The target is a LytR/AlgR family response regulator transcription factor from Streptococcus, shown here perhaps as only one of its domains. Such proteins typically control genes by binding DNA. The binder is a nanobody, a single antibody domain that grips mainly through three loops, CDR1 to CDR3. Every structure and every outcome below is computed, inferred from a structure prediction model, and none is measured.

Target sequence: MTDAELQEAIDSVLLHAYHNLSQTVSESAFVFKNGHSHIQVPFADILYFETSPTIHKVVLTTKSGHMEFYGKVSDIAKADDRLYQSHRSFVVNPENIVEVDRTNGIVHFENGESCFFSKLKLRGLIDRIEGR

Starting nanobody: QVQLVESGGGLVQPGGSLRLSCAASGIIGNIIMTGWYRQAPGKQRELVARSIGGYSTKYADSVKGRFTISRDNDKSTVYLQMNSLKPEDTAVYYCNIVQRYPDDDDTSDSWGQGTQVTVSS

In silico complex, binder last:
């Protein structure tokens, strides 16, 4: 094996490893970016997003905490098909739902967190939970 | 029309206690969320305590263990018990109630006018 052939083989392995790693990170993360905000969080940690009492802001609740950033819940639902807008004020991650209270219109998550869904959104919500 | 009237605010020394009340009238649906928010001068309004469906309760980290949200369903009254008060708790406190209407699946947010809490030695 010549030095040139060895260098080419090494370069090819590194390029493939880089591409595989980059793809894995993209699929495992939620990324949201607009003119004011750039957030990136592990998708599996997301419970829900909620409209903030502060105008033009959204609160993200994760398994470990929460953060506030500029945005709208409707734009967040459009940014990632894995999320579902359950209510005008809430966008949920169906992967982390543990129970749906149909009587009171409440979604329950791991860690005891909860938010709302509207009746018109119930079928779509159940489809997302079951299609997981 | 829903009207929320807060009471129980006032001046208190550090370490003291206050109990805020929020009397709701005009509720025609089911109350599905109750909450207390506060706003200090020059700051944005922040969540203090929130109860969803009576099962899920969330507190700001700064008040956890000192404040307790509760509700008297018979009187449509929401409470915030505030213990071990600190100067940084000084703010206007606002009651928030969300009801769900039985016939059209709609929800509505209602806010009180606020009650002043001042913690000062």
């Amino acid at each position: 094996m010549t030095d040139a052939e060895l260098q080419e083989a090494i370069d090819s392995v590194l390029l493939h490893a880089y591409h595989n790693l980059s793809q894995t990170v993209s699929e495992s993360a939620f990324v949201f970016k607009n003119g004011h905000s750039h957030i990136q969080v592990p998708f599996a940690d997301i419970l829900y997003f909620e409209t903030s009492p502060t105008i033009h802001k959204v609160v993200l609740t994760t398994k470990s905490g929460h953060m506030e950033f500029y945005g709208k819940v409707s734009d967040i639902a459009k940014a990632d098909d894995r999320l579902y807008q359950s209510h005008r004020s809430f966008v949920v991650n169906p992967e982390n739902i543990v129970e749906v209270d149909r009587t009171n219109g409440i979604v329950h998550f791991e860690n005891g967190e909860s938010c709302f869904f509207s009746k018109l959104k119930l079928r779509g919500l159940i489809d997302r939970i079951e299609g997981r | 029309q829903v009207q929320l009237v807060e009471s129980g605010g006032g001046l208190v020394q550090p370490g003291g206690s206050l109990r805020l009340s929020c009397a709701a009238s005009g509720i025609i649906g089911n109350i599905i969320m109750t909450g207390w928010y506060r706003q200090a001068p020059g700051k944005q309004r922040e969540l203090v305590a929130r109860s969803i469906g009576g099962y899920s309760t969330k507190y700001a980290d700064s008040v956890k263990g000192r404040f307790t949200i509760s509700r008297d369903n018979d009187k449509s009254t929401v409470y915030l018990q505030m213990n071990s008060l600190k100067p940084e708790d000084t703010a206007v406190y606002y009651c928030n109630i969300v009801q769900r209407y039985p016939d059209d699946d709609d929800t509505s947010d209602s806010w009180g006018q606020g009650t002043q809490v001042t913690v000062s030695s």

Both chains are numbered sequentially as shown, not by an antibody scheme.

The site on the target is mostly a face of β-strands. I106 and F116 form a greasy patch, with Y48, E50, T61, H108 and E113 around it. At one edge lie R88, S118 and K119, which are polar or charged.

In the starting model, the binder's I32 and M33 (CDR1), I52 (CDR2) and V98 (CDR3) cover F116. R50 pairs with the target's E50, K58 reaches T61, and the acidic end of CDR3 meets R88 and K119. This is the first working design.

## Step 1

The mutations are I52->Y/Y55->S/V98->A. In CDR2, I52 sits against the target's I106, S114 and F116, while Y55 only grazes H108. V98, in CDR3, rests on F116.

The variant ranks lower, so the working design stays. The model gives no reliable placement for the new side chains. Tyrosine is bulkier than isoleucine and may fit poorly at 52, but the three changes cannot be separated.

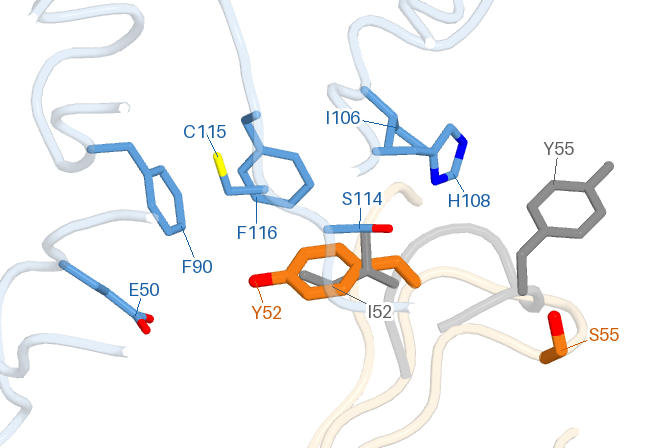
I52->Y and Y55->S near the target's I106, H108, S114 and F116, laid onto the earlier pose, with old side chains gray, new ones orange and target residues blue. Throughout, dashed lines are the polar contacts of just the one model drawn; the text counts only contacts that most of the models share.

## Step 2

The mutations are M33->Y/R50->N/I52->M. M33 touches the target's F116, and I52 fills the greasy patch beside it. R50 hydrogen-bonds to Y48 and forms a salt bridge with E50.

This version is predicted to bind worse and is set aside. Its contacts cannot be read with confidence. Asparagine carries no charge to pair with E50, which may be part of the cost.

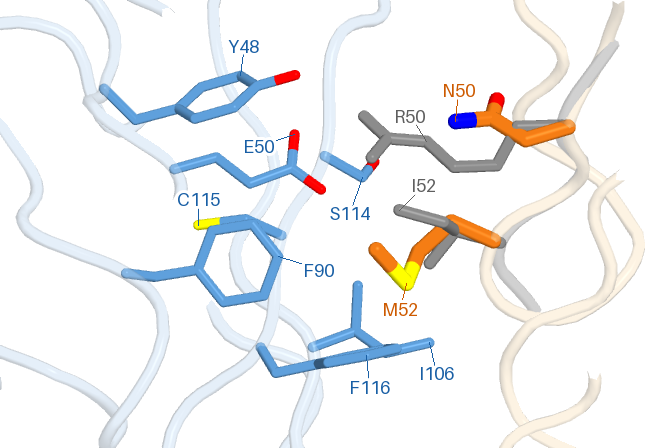
I52->M and R50->N beside the target's Y48, E50, I106 and F116, laid onto the earlier pose.

## Step 3

The mutations are I32->N/D105->L. I32 lies on the target's F116. D105, in CDR3, packs against S118 and K119, and its side chain hydrogen-bonds to K119's backbone.

The pair comes out behind in the prediction, and the working design is unchanged. No trustworthy new contacts emerge. Polar asparagine is probably a poor partner for F116, though the effect of D105->L is not isolated.

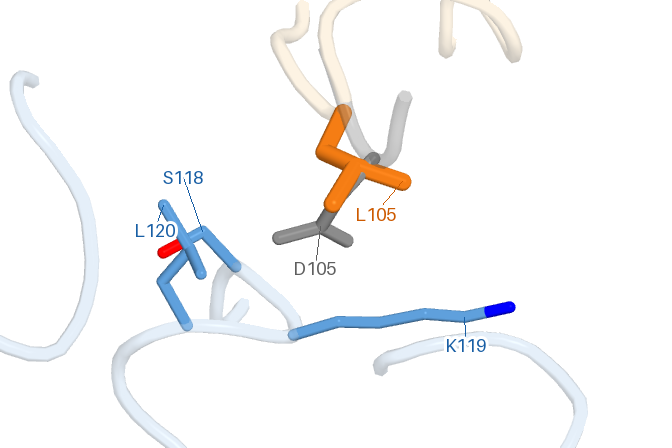
D105->L near the target's S118, K119 and L120.

## Step 4

The mutations are I52->Y/K58->R/D106->T. I52 occupies the I106/F116 patch, K58 hydrogen-bonds to the target's T61, and D106 forms a salt bridge with R88.

The modelled complex is predicted to be destabilized, so nothing is carried forward. The new pose is too uncertain to interpret. Threonine has no charge to offer R88, one plausible loss among three changes.

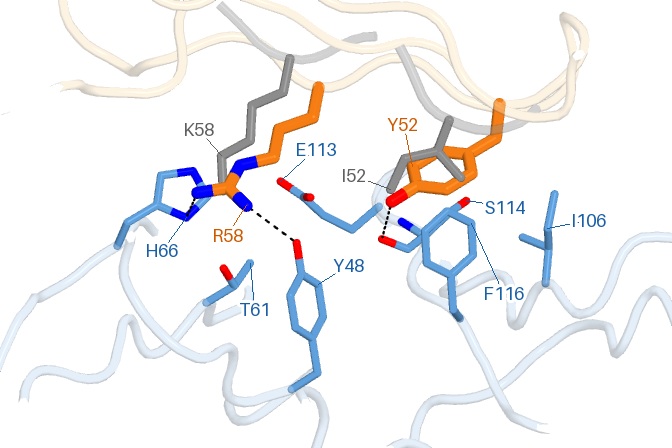
I52->Y and K58->R near the target's Y48, T61, I106, E113 and F116.

## Step 5

The mutations are M33->K/R100->G. M33 covers part of the target's F116, while R100, in CDR3, has only slight contact with N104 and G105.

The variant is expected to be a weaker binder, and the working design stands. The prediction does not settle where the new residues go. A charged lysine facing greasy F116 is a likely problem, but R100->G may contribute too.

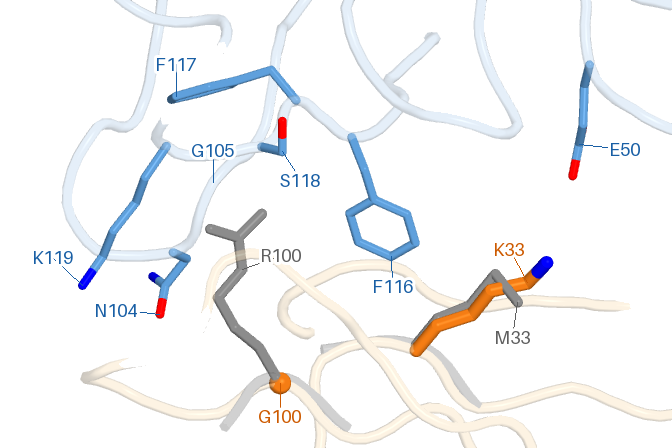
M33->K and R100->G near the target's E50, N104, G105 and F116.

## Step 6

The mutations are I52->M/K58->N/D105->T. I52 sits on I106, S114 and F116; K58 bonds to the target's T61; D105 meets S118 and K119.

Again the variant ranks lower and is dropped. Its interface is not modelled confidently. Asparagine is shorter than lysine and may fail to reach T61, but the blame cannot be divided.

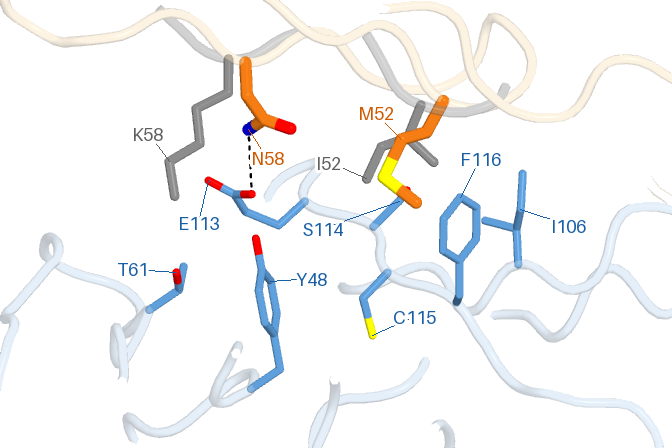
I52->M and K58->N around the target's Y48, T61, I106, S114 and F116.

## Step 7

The mutations are R100->N/D106->A. R100 lightly touches the target's N104 and G105, and D106 holds R88 through a salt bridge.

In the prediction this pair comes out behind, leaving the working design as it was. The new contacts remain unresolved. Alanine cannot form a salt bridge with R88, which may explain some of the drop.

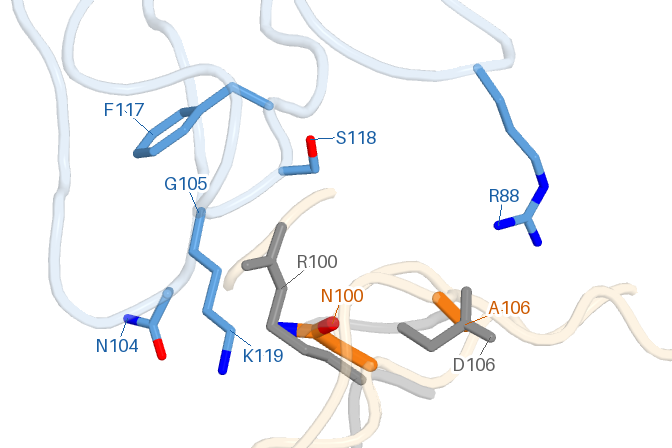
R100->N and D106->A near the target's R88, N104, G105 and K119.

## Step 8

The single mutation is R100->Q. The arginine it replaces makes only glancing contact with the target's N104 and G105.

The change is predicted to bind worse, so R100 remains. With no dependable pose for Q100 and so little contact beforehand, the contacts don't explain the result. Because the mutation is alone, though, the drop belongs to it.

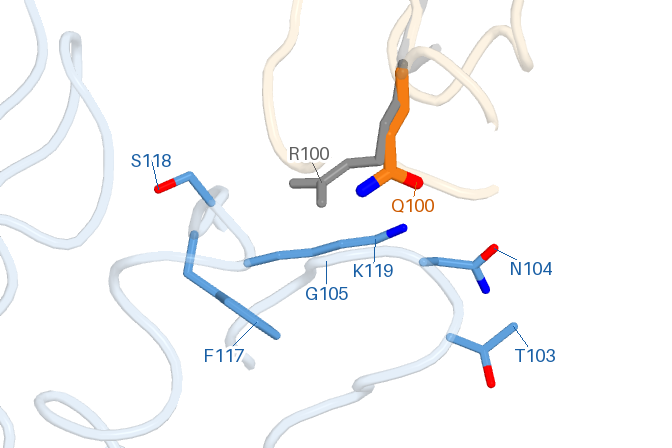
R100->Q near the target's T103, N104 and G105.

## Step 9

The mutations are R100->A/P102->D. R100 brushes N104 and G105, whereas P102 has no lasting contact with the target.

The double mutant is expected to be a weaker binder and is not kept. Its binding pose is unclear. D102 extends an already acidic run, D103 to D106, and that crowding of negative charge may hurt; R100->A could matter as well.

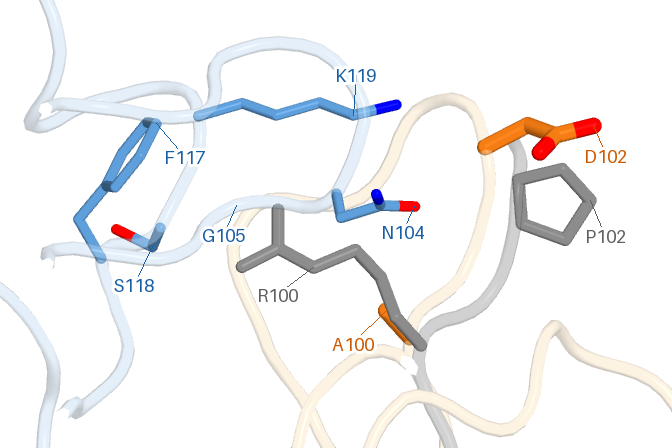
R100->A and P102->D near the target's N104, G105, F117 and K119.

## Step 10

The mutations are K58->R/D105->L. K58 hydrogen-bonds to the target's T61. D105 packs on S118 and K119 and bonds to K119's backbone.

The variant is predicted to stabilize the complex and becomes the working design. R58 now bonds to both Y48 and T61 and forms a salt bridge with E113. L105 still packs on S118 and K119 but loses the side-chain hydrogen bond. The new charge pairing with E113 probably helps, although the two mutations are not tested apart.

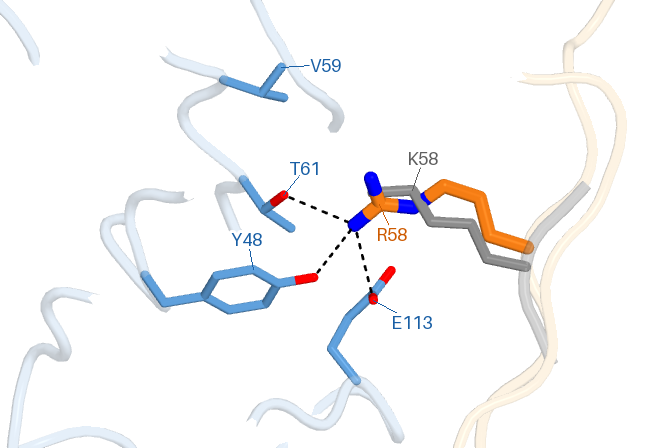
K58->R with the target's Y48, V59, T61 and E113.

## Step 11

The mutations are S56->N/D103->V/D104->K. S56 bonds to the backbone of the target's G112 and packs on E113. D103 bonds to K119 through its own backbone, and D104 lies close to K119.

This variant ranks far lower, and the working design is retained. None of the new contacts is reliable. K104 would bring a positive charge near K119, so repulsion is a reasonable suspect, but only one of three.

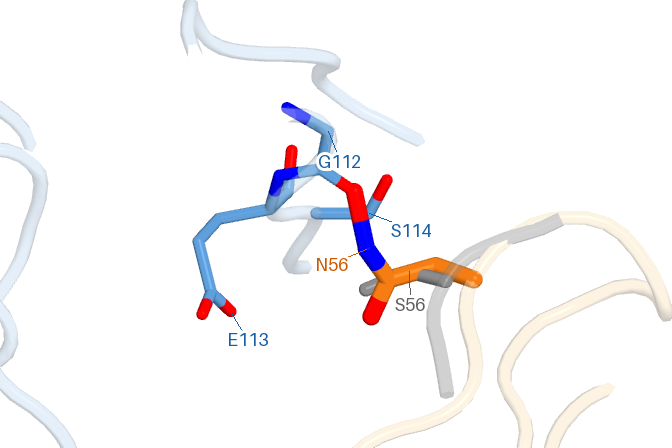
S56->N near the target's G112, E113 and S114.

## Step 12

The single mutation is R100->Y. In the working design, R100 packs on the target's N104 and hydrogen-bonds to its backbone.

The mutant comes out ahead in the prediction and is carried forward. Y100 bonds to the backbone of R102 and packs on T103, N104 and G105. Elsewhere, Q44 gains a bond to I55's backbone and L105 a backbone-to-backbone bond with K119, while D106 loses its salt bridge with R88. The flat aromatic ring likely suits this loop by covering more of it.

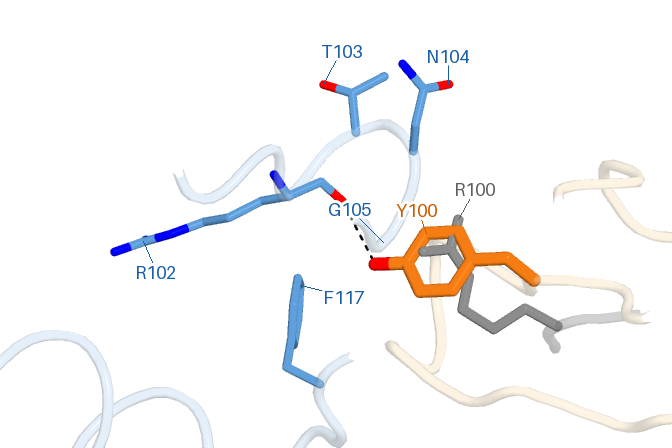
R100->Y against the target's R102, T103, N104 and G105.

## Step 13

The mutations are R58->G/D104->N. R58 bonds to the target's Y48 and T61, packs on H66 and pairs with E113. D104 has marginal contact with K119.

The model predicts a much weaker binder, so both residues stay as they were. The replacement pose is not dependable. Glycine has no side chain to make R58's contacts, the likeliest reason, although D104->N is not excluded.

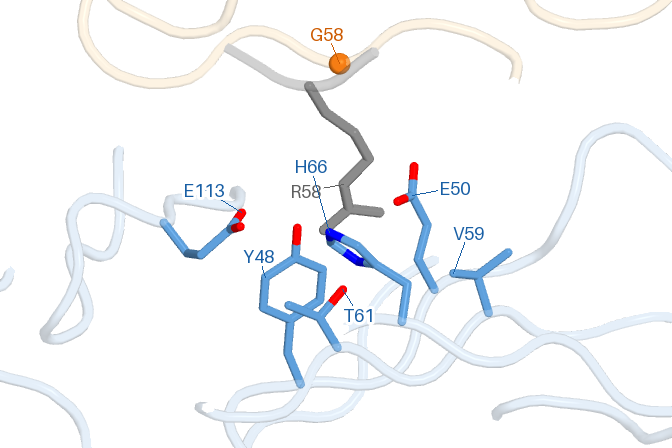
R58->G near the target's Y48, T61, H66 and E113.

## Step 14

The mutations are I32->L/S56->Y/D104->Y. I32 rests on the target's F116, S56 on E113, and D104 sits at the fringe of K119.

The complex is predicted to be strongly destabilized, and the working design holds. Nothing firm can be said about the new contacts. Tyrosine is far larger than serine and may crowd the surface at 56, but the other two changes blur the picture.

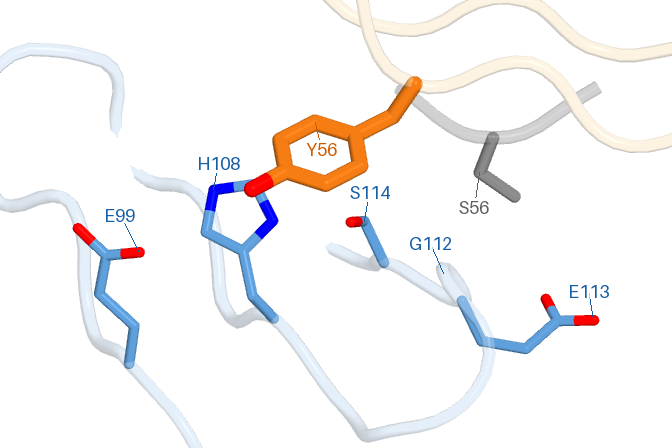
S56->Y near the target's H108, G112, E113 and S114.

## Step 15

The mutations are R50->K/S56->R/L105->R. R50 bonds to Y48 and pairs with the target's E50. S56 packs on E113; L105 packs on K119 and shares a backbone-to-backbone bond with it.

This combination falls far behind in the prediction and is discarded. Its interface cannot be trusted in detail. R105 would place like charge beside K119, a possible cause that the other mutations leave unproven.

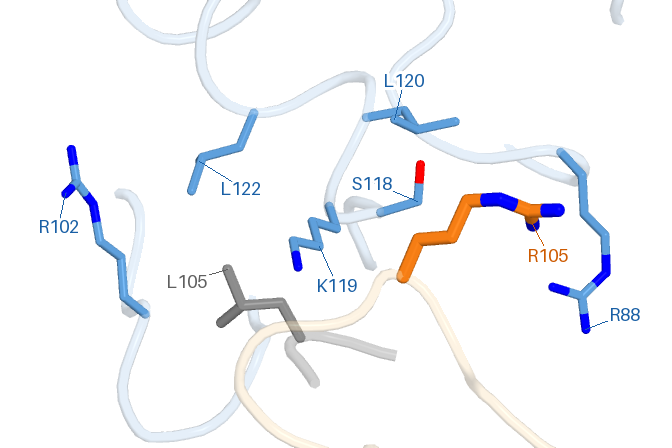
L105->R near the target's R88, S118 and K119, laid onto the earlier pose.

## Step 16

The mutations are T34->I/Y55->R/Y101->P. Y55 packs on the target's H108; T34, in CDR1, and Y101, in CDR3, have no steady contact.

The triple mutant ranks higher and becomes the working design. R55 forms a salt bridge with E99 and bonds to H108, while I34 and P101 still lack steady contact. The binder also shifts: N30 bonds to N104 and S56 gains S114, but Y37 loses P53, Q44 loses I55's backbone and V98 loses F116. Opposite charges at R55 and E99 offer a likely reason, not an isolated one.

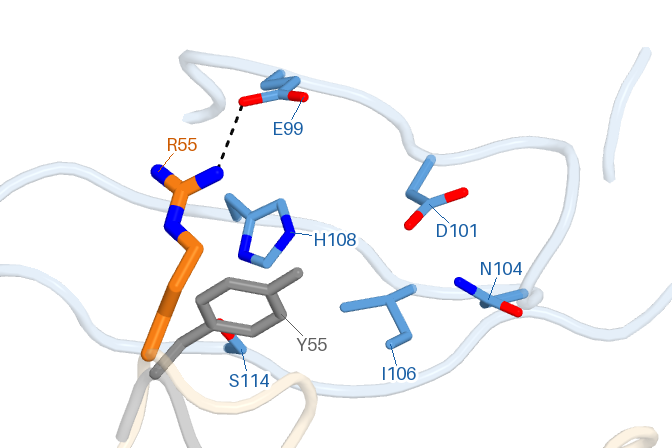
Y55->R near the target's E99, H108 and S114.

## Step 17

The mutations are D104->E/L105->P. In the shifted pose, D104 forms a salt bridge with the target's R88, and L105 packs on F90 and F116.

The pair is predicted to bind better and is carried forward. E104 and P105 now each bond to K119 through their backbones. Y37, Q44 and V98 recover their contacts with P53, I55's backbone and F116, while P102 loses H87 and F116. The recovered contacts may account for the gain, but neither mutation can be credited alone.

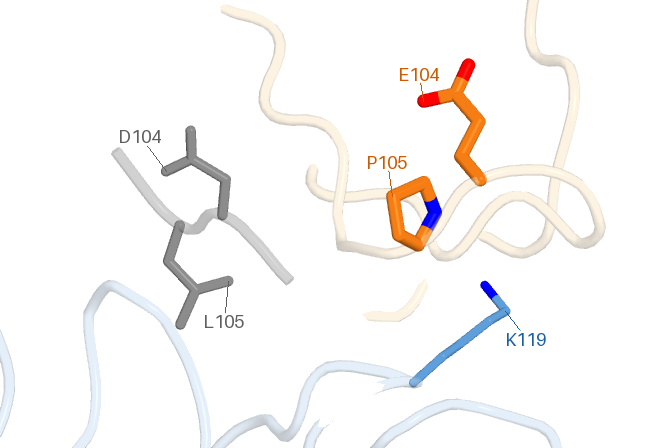
L105->P and D104->E at the target's K119, with the old binder laid onto the new pose.

## The final design

The working design after step 17 is the best overall, and it ranks far above the starting nanobody. Its interface is modelled with confidence, but whether it truly binds is unknown.

Final nanobody: QVQLVESGGGLVQPGGSLRLSCAASGIIGNIIMIGWYRQAPGKQRELVARSIGGRSTRYADSVKGRFTISRDNDKSTVYLQMNSLKPEDTAVYYCNIVQYPPDEPDTSDSWGQGTQVTVSS

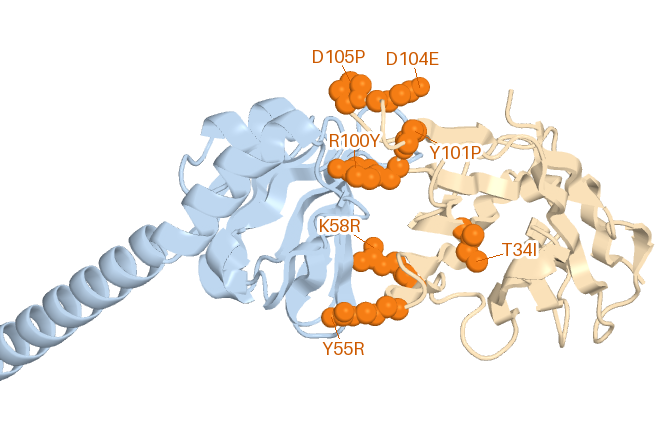
The whole final complex, target pale blue and binder pale orange, with side chains that differ from the start as orange spheres.

## What this target wants from a binder

The predictions favor a greasy center. I32, M33, I52 and V98 meet F116, with I52 also on I106 and S114. Every variant that altered them ranked lower, even with leucine at 32 or methionine at 52, but always alongside other mutations.

Around that center, they favor positive charge facing the target's acids: R50 toward E50, R55 toward E99 and R58 toward E113. Asparagine or glycine at 58 appeared only in losing combinations. Lysine at 50 did too, so charge alone may not suffice there. S56 is best left small, since asparagine, tyrosine and arginine all featured in large drops.

Position 100 gives the clearest lesson. Tyrosine helped on its own and glutamine hurt on its own; glycine, asparagine and alanine also lost, in company. An aromatic side chain seems to suit the T103–G105 loop.

Near R88 and K119, the predictions favor keeping acidic D106 and avoiding added positive charge at 104 or 105. D106's salt bridge is not indispensable, since one improved design lacked it. Position 105 tolerated leucine and then proline in improved designs, which suggests that backbone contact with K119 can serve there without an acidic side chain.